# Fitting a minibinder to a Salinigranum helix-turn-helix regulator

The surface covered by the binder is mostly helical. Leucines, isoleucine and alanines from both ends of the target chain form a nonpolar patch, bordered by arginines and acidic side chains. The target is a helix-turn-helix transcriptional regulator from Salinigranum, possibly one domain of it.

Target sequence: MSTLDEYLRLLANVQRRRILQALADGGSVTVHDDDPTRHARLYHVHLPKLAAADLVDWDPVGGVAVPGPAFDDIVPLLDAIDQLSDES

Starting binder, 93 residues: MSLEELFEKYMKEFEKAAKKLSPEERKEWERIFKIMKKIIQGELPGEAFEEILPELDELLKKIKDPKIKEIVIKIIAVFFLNVYGDESKKEKN

Computed backbone of the complex, before any changes:
């Protein structure tokens, strides 16, 4: 599987895109969602998937994520997707 | 502007910016973009994209001109919205 294939699959989910965009904007994110189902998915599905791809460094005890070693690689694609989805 | 129209727009921008690329490099990109366009038009299944992904990844890494790289990333993003757009909308809350 190519790196690009992996990134496109990860970006297909809106919660993962929002975490990554929040990291791009602020450098860290306190992971929380008022909806318990979405919050549980963030903690148990999405942040683990992003961490496994080295896109985030995830601290589930503190509830904080920061950019991982591969984060800079995905930012240009993420920004283009977000910009174009707003325009279309 | 439809996703197909956006795709054509960025392909035209690529053609202008890519004049400094060799004819061989331009043909490699044209083949990739032709396959992506056929998928957008429903003439090829989405699985055809998976077959060209390793080549696309390699070509993207070789781009030295940041303007050309930006245009290619936008082309990929338009394609992404066409292929994954319904799934992303379903998960938007």

All structures and binding effects here, however plausible, are computed rather than measured. Each step is compared with the baseline, the best design up to that point.

## Step 1: L53R + K74V

With L53R + K74V, predicted binding is much weaker. Binder L53, in helix 3, lies against target L4 and D5, while binder K74, in helix 4, only grazes target L84. The variant cannot be placed reliably. A charge beside a nonpolar partner is a plausible cause, but the substitutions are not separated.

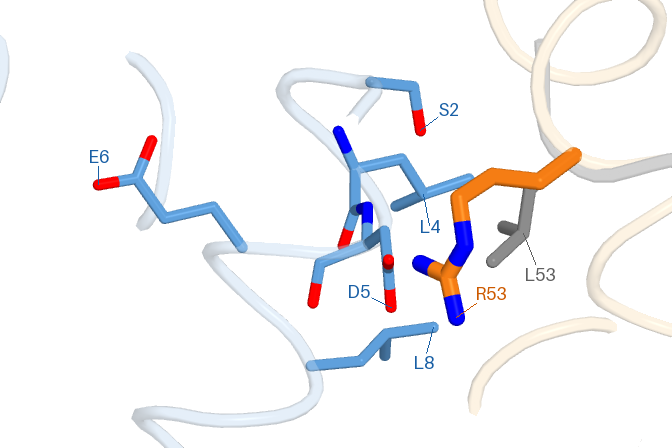
L53R, overlaid on the earlier pose near target L4, D5 and L8, with the old side chain gray, the new one orange and target residues blue. Here and below, any dashes link polar atoms that lie close in one sampled model; only those that persist from model to model count as bonds in the text.

## Step 2: L53H + D57E

L53H + D57E ranks far lower. Binder D57, also in helix 3, rests on target S2 and L4 and hydrogen-bonds to the backbone of T3. No dependable pose emerges. Histidine, like arginine, may be too polar to replace the leucine, although the longer acid could contribute.

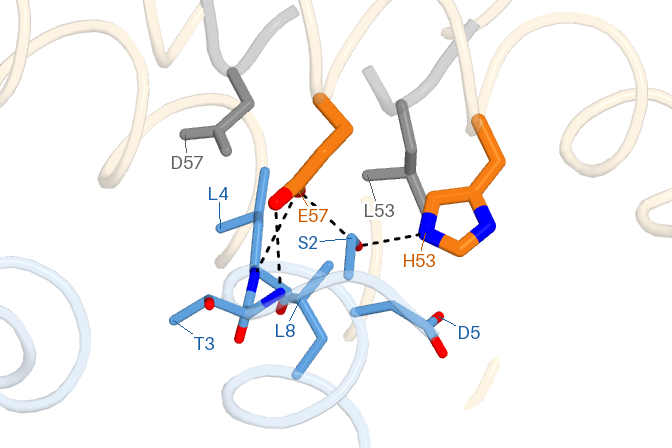
L53H and D57E beside target S2, T3, L4, D5 and L8.

## Step 3: D57Y + I73V

D57Y + I73V is predicted to diminish binding sharply. Tyrosine replaces the small acid at the target's N-terminus with a bulky ring. Valine shortens binder I73, which reaches from helix 4 to target P76 and L77. Either could hurt, and the uncertain pose cannot distinguish them.

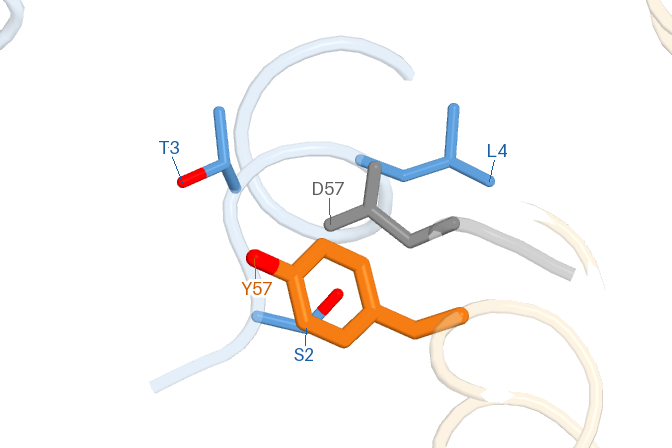
D57Y beside target S2, T3 and L4.

## Step 4: L81A

Predicted affinity decreases steeply with L81A. Binder L81, in helix 4, packs against target L84, and with alanine the binder has no well-defined placement. This lone substitution suggests that the leucine's nonpolar bulk is needed.

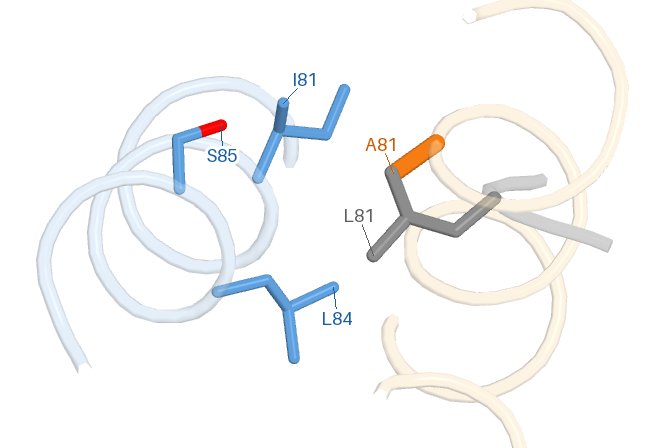
L81A near target I81, L84 and S85.

## Step 5: Y10K + S88I

Y10K + S88I ranks lower. Binder position 10, in helix 1, skims target L84 with either side chain. Binder S88, in helix 4, brushes target A12, V14 and R17, whereas isoleucine keeps no lasting contact. Binder K74 and E91 gain packing on target L84 and V14, respectively, so the contacts do not readily explain the decline.

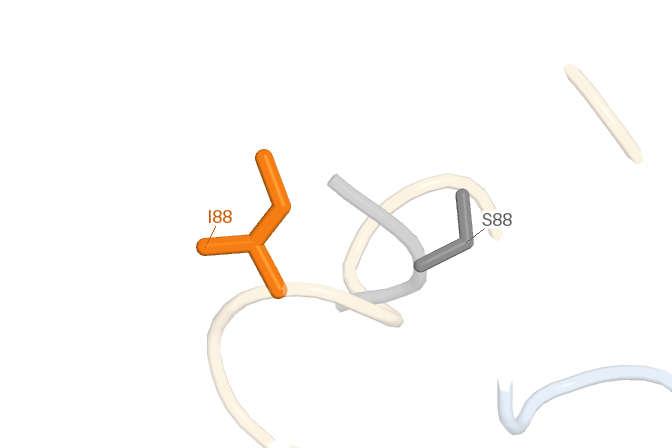
S88I, with the earlier binder overlaid on the new pose and no target residue near enough to draw.

## Step 6: V78I

V78I is predicted to boost binding. In binder helix 4, valine scarcely reaches target L84, but isoleucine packs against it. The extra carbon probably closes a gap between nonpolar surfaces. Binder K74 also gains contact with that leucine, and binder L3 and L6 meet target S88. V78I enters the baseline.

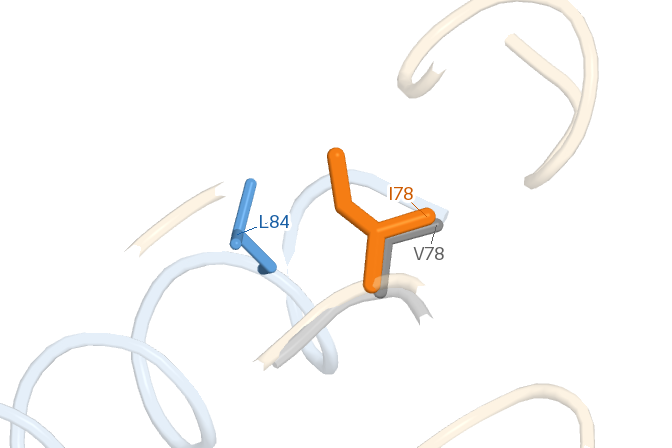
V78I beside target L84.

## Step 7: D57E + F80A

Predicted binding is stronger with D57E + F80A. Binder E57 still packs on target L4, and trades the hydrogen bond to the T3 backbone for bonds to S2 and the L4 backbone. In helix 4, binder F80 touches target L8, L11, A12 and I81, while alanine retains only L8.

The contacts gained elsewhere in step 6 disappear, but helix 1 now engages target E87: binder L6 packs against it, K9 forms a salt bridge and Y10 a hydrogen bond. Removing the ring may let the helices settle differently, and glutamate may reach its partners better. Neither can be credited alone, and both join the baseline. Glutamate's acceptance here also points to L53H as the likelier problem in step 2.

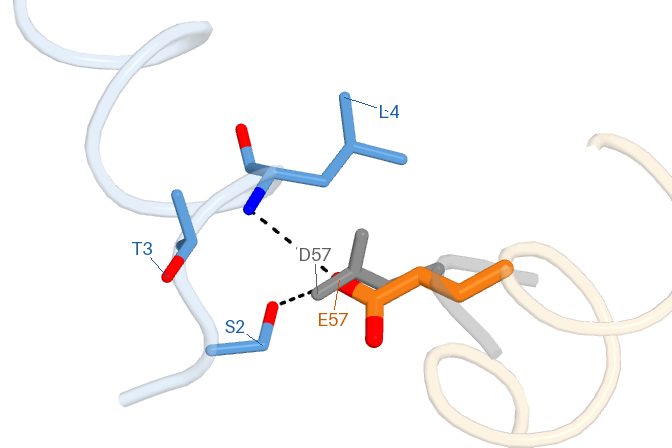
D57E beside target S2, T3 and L4.

## Step 8: E50P + E91N

With E50P + E91N, predicted binding is greatly reduced. Binder E50, in helix 3, forms a salt bridge with target R9 despite lying near the like-charged D5. Proline hardly touches either and may distort the helix. Binder E91, in helix 4, hydrogen-bonds to target N13, forms a salt bridge with R16 and has a backbone hydrogen bond with R41. Asparagine sustains none of these, so either substitution could be responsible.

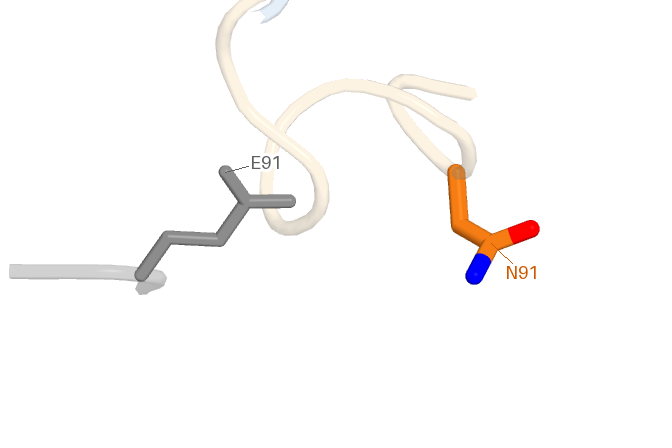
E91N, with the earlier binder overlaid on the new pose and no target residue within drawing range.

## Step 9: E91N

E91N alone leaves predicted binding essentially unchanged, and the baseline stays. The position again loses its contacts, and binder E87 loses a salt bridge to target R9. These polar links appear dispensable, perhaps because water competes for exposed groups. Step 8's decline therefore probably depends on E50P.

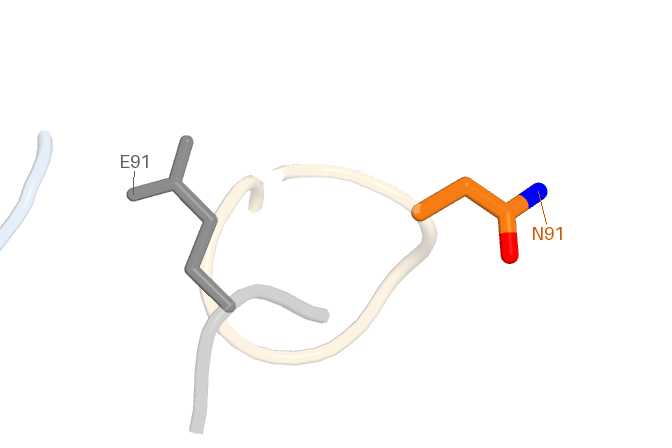
E91N, shown with the earlier binder superimposed on the new pose and no target residue close enough to include.

## Step 10: S88M + E91N

S88M + E91N ranks much lower. Binder S88 now rests on target N13, whereas methionine contacts A12 and R17. Position 91 again disengages, and binder K74 leaves target A80. Since E91N alone is neutral, methionine is implicated, at least in this pairing. Together with S88I, this suggests that larger nonpolar side chains suit this polar edge poorly.

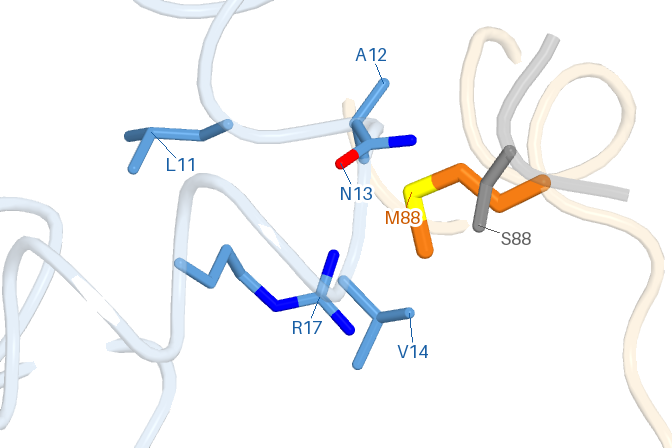
S88M near target L11, A12, N13, V14 and R17.

## Step 11: A77V

Predicted affinity stays about level with A77V, which is not kept. In binder helix 4, alanine lightly touches target A80, I81 and L84, while valine packs on L77, I81 and L84. However, binder L56, K74 and L81 lose their respective contacts with target L4, A80 and I81. The added bulk seems to redistribute packing without net benefit.

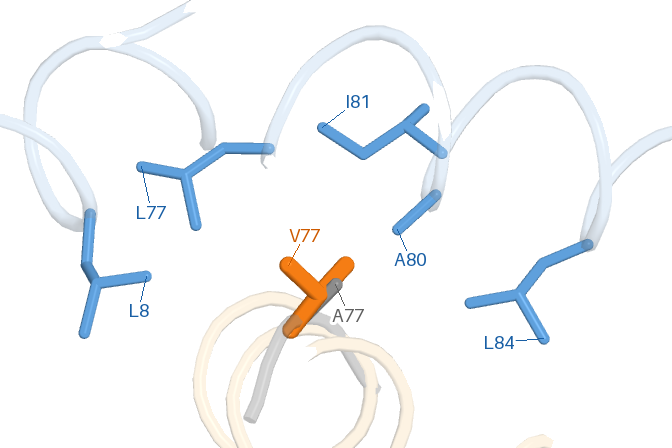
A77V among target L8, L77, A80, I81 and L84.

## Step 12: P23G + E50P

Predicted binding is reduced by P23G + E50P. Binder position 23, in helix 2, has no persistent target contact before or after, and P50 again gives up the bridge to target R9. Binder L53 gains packing on target L8, and binder A77 on target A80 and I81. Helix 1, however, loses two contacts with target E87 and one with L84. Proline at 50 is the likelier cause, though glycine could affect the fold.

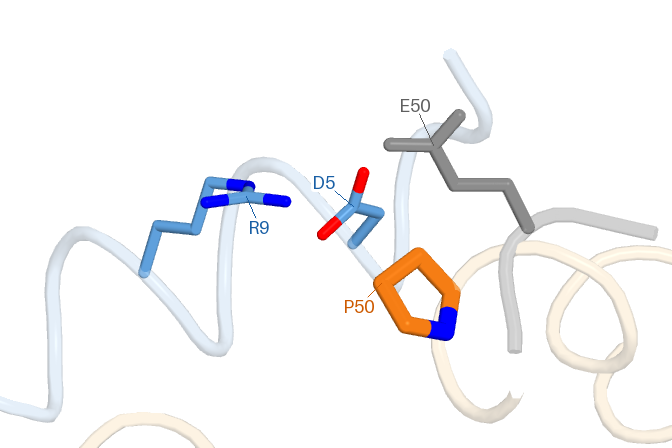
E50P beside target D5 and R9.

## Step 13: E50P + K89L

E50P + K89L is predicted to diminish binding greatly. Binder position 89, in helix 4, stays clear of the target as lysine or leucine. Target R9 loses its salt bridges to both binder E50 and binder E87. Every E50P variant ranks lower, though the substitution is never tested alone, and lost charge cannot be separated from backbone strain.

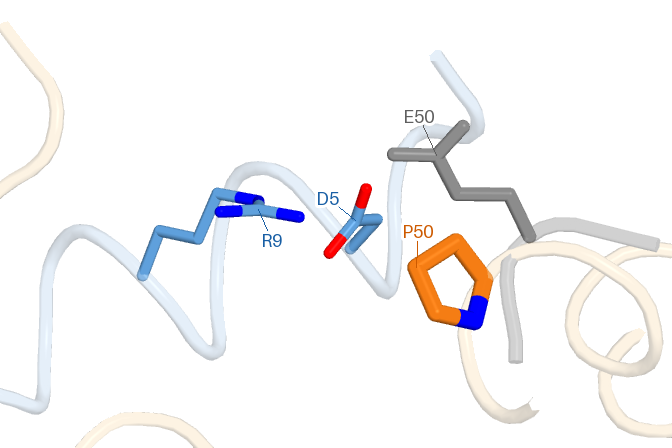
E50P near target D5 and R9.

## Step 14: E70D

E70D ranks about the same as the baseline, which stands. Binder E70, in helix 4, only brushes target Q83, and the shorter aspartate makes no regular contact. So faint an interaction apparently contributes little.

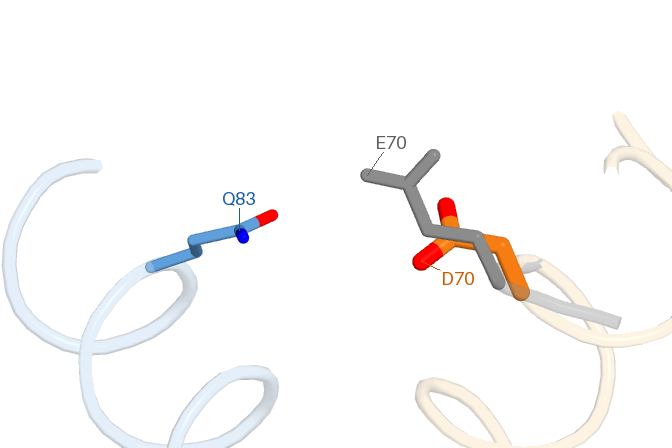
E70D near target Q83.

## Step 15: E70Q

With E70Q, predicted binding is again virtually unchanged, and the baseline is retained. Glutamine removes the charge and loses the light touch on target Q83, while binder K74 comes off target A80. Neither length nor charge seems critical at position 70.

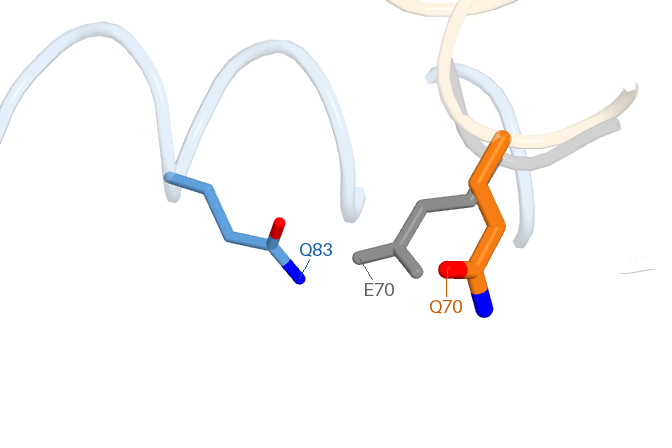
E70Q near target Q83.

## Step 16: L81A + E91N

Predicted affinity decreases sharply with L81A + E91N. In the baseline, binder L81 packs on target I81, and binder E91 links to target N13, R16 and R41. The variant yields no trustworthy pose. Steps 4 and 9 point to the missing leucine as the main cause.

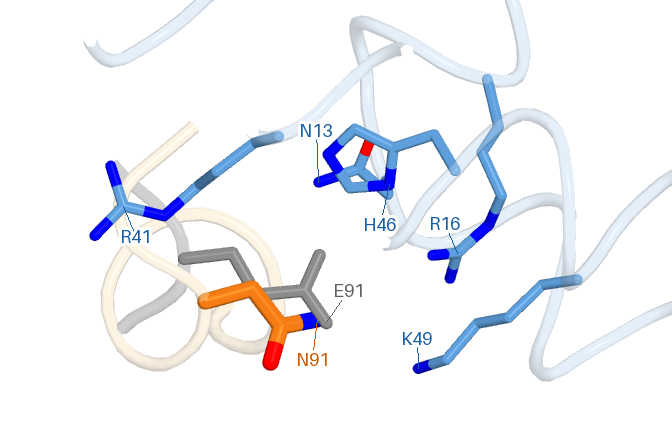
E91N with target N13, R16, R41, H46 and K49.

## The resulting design

The best design, from step 7, carries D57E + V78I + F80A. It ranks far higher than the start, and its interface is modelled with confidence.

Final binder: MSLEELFEKYMKEFEKAAKKLSPEERKEWERIFKIMKKIIQGELPGEAFEEILPELEELLKKIKDPKIKEIVIKIIAIFALNVYGDESKKEKN

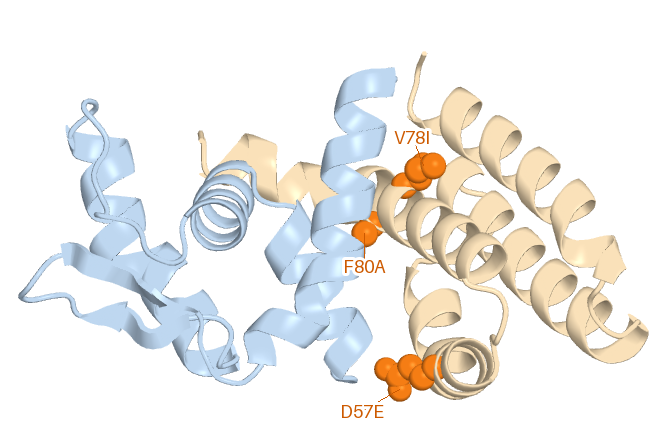
The final complex, with the target pale blue, the binder pale orange and side chains that differ from the start as orange spheres.

## What this target wants from a binder

The predictions favor aliphatic side chains from binder helix 4 on the target's nonpolar patch. The clearest cases are leucine at 81, against target I81, and isoleucine at 78, against target L84. More bulk is not always useful: valine at binder 77 brings no net gain, and alanine at 80 is favored in combination with E57.

In binder helix 3, the predictions favor leucine at 53, glutamate at 57 for hydrogen bonds to the target's N-terminus, and glutamate at 50 opposite target R9. Binder I73 covers target P76 and L77, and binder L6, K9 and Y10 surround target E87. Support for these positions comes from paired substitutions or modelled contacts only.

Binder positions 70 and 91 tolerate the polar replacements tried. The predictions argue most firmly against shortening binder L81 and, more tentatively, against proline at 50, arginine or histidine at 53, and bulky nonpolar side chains at 88.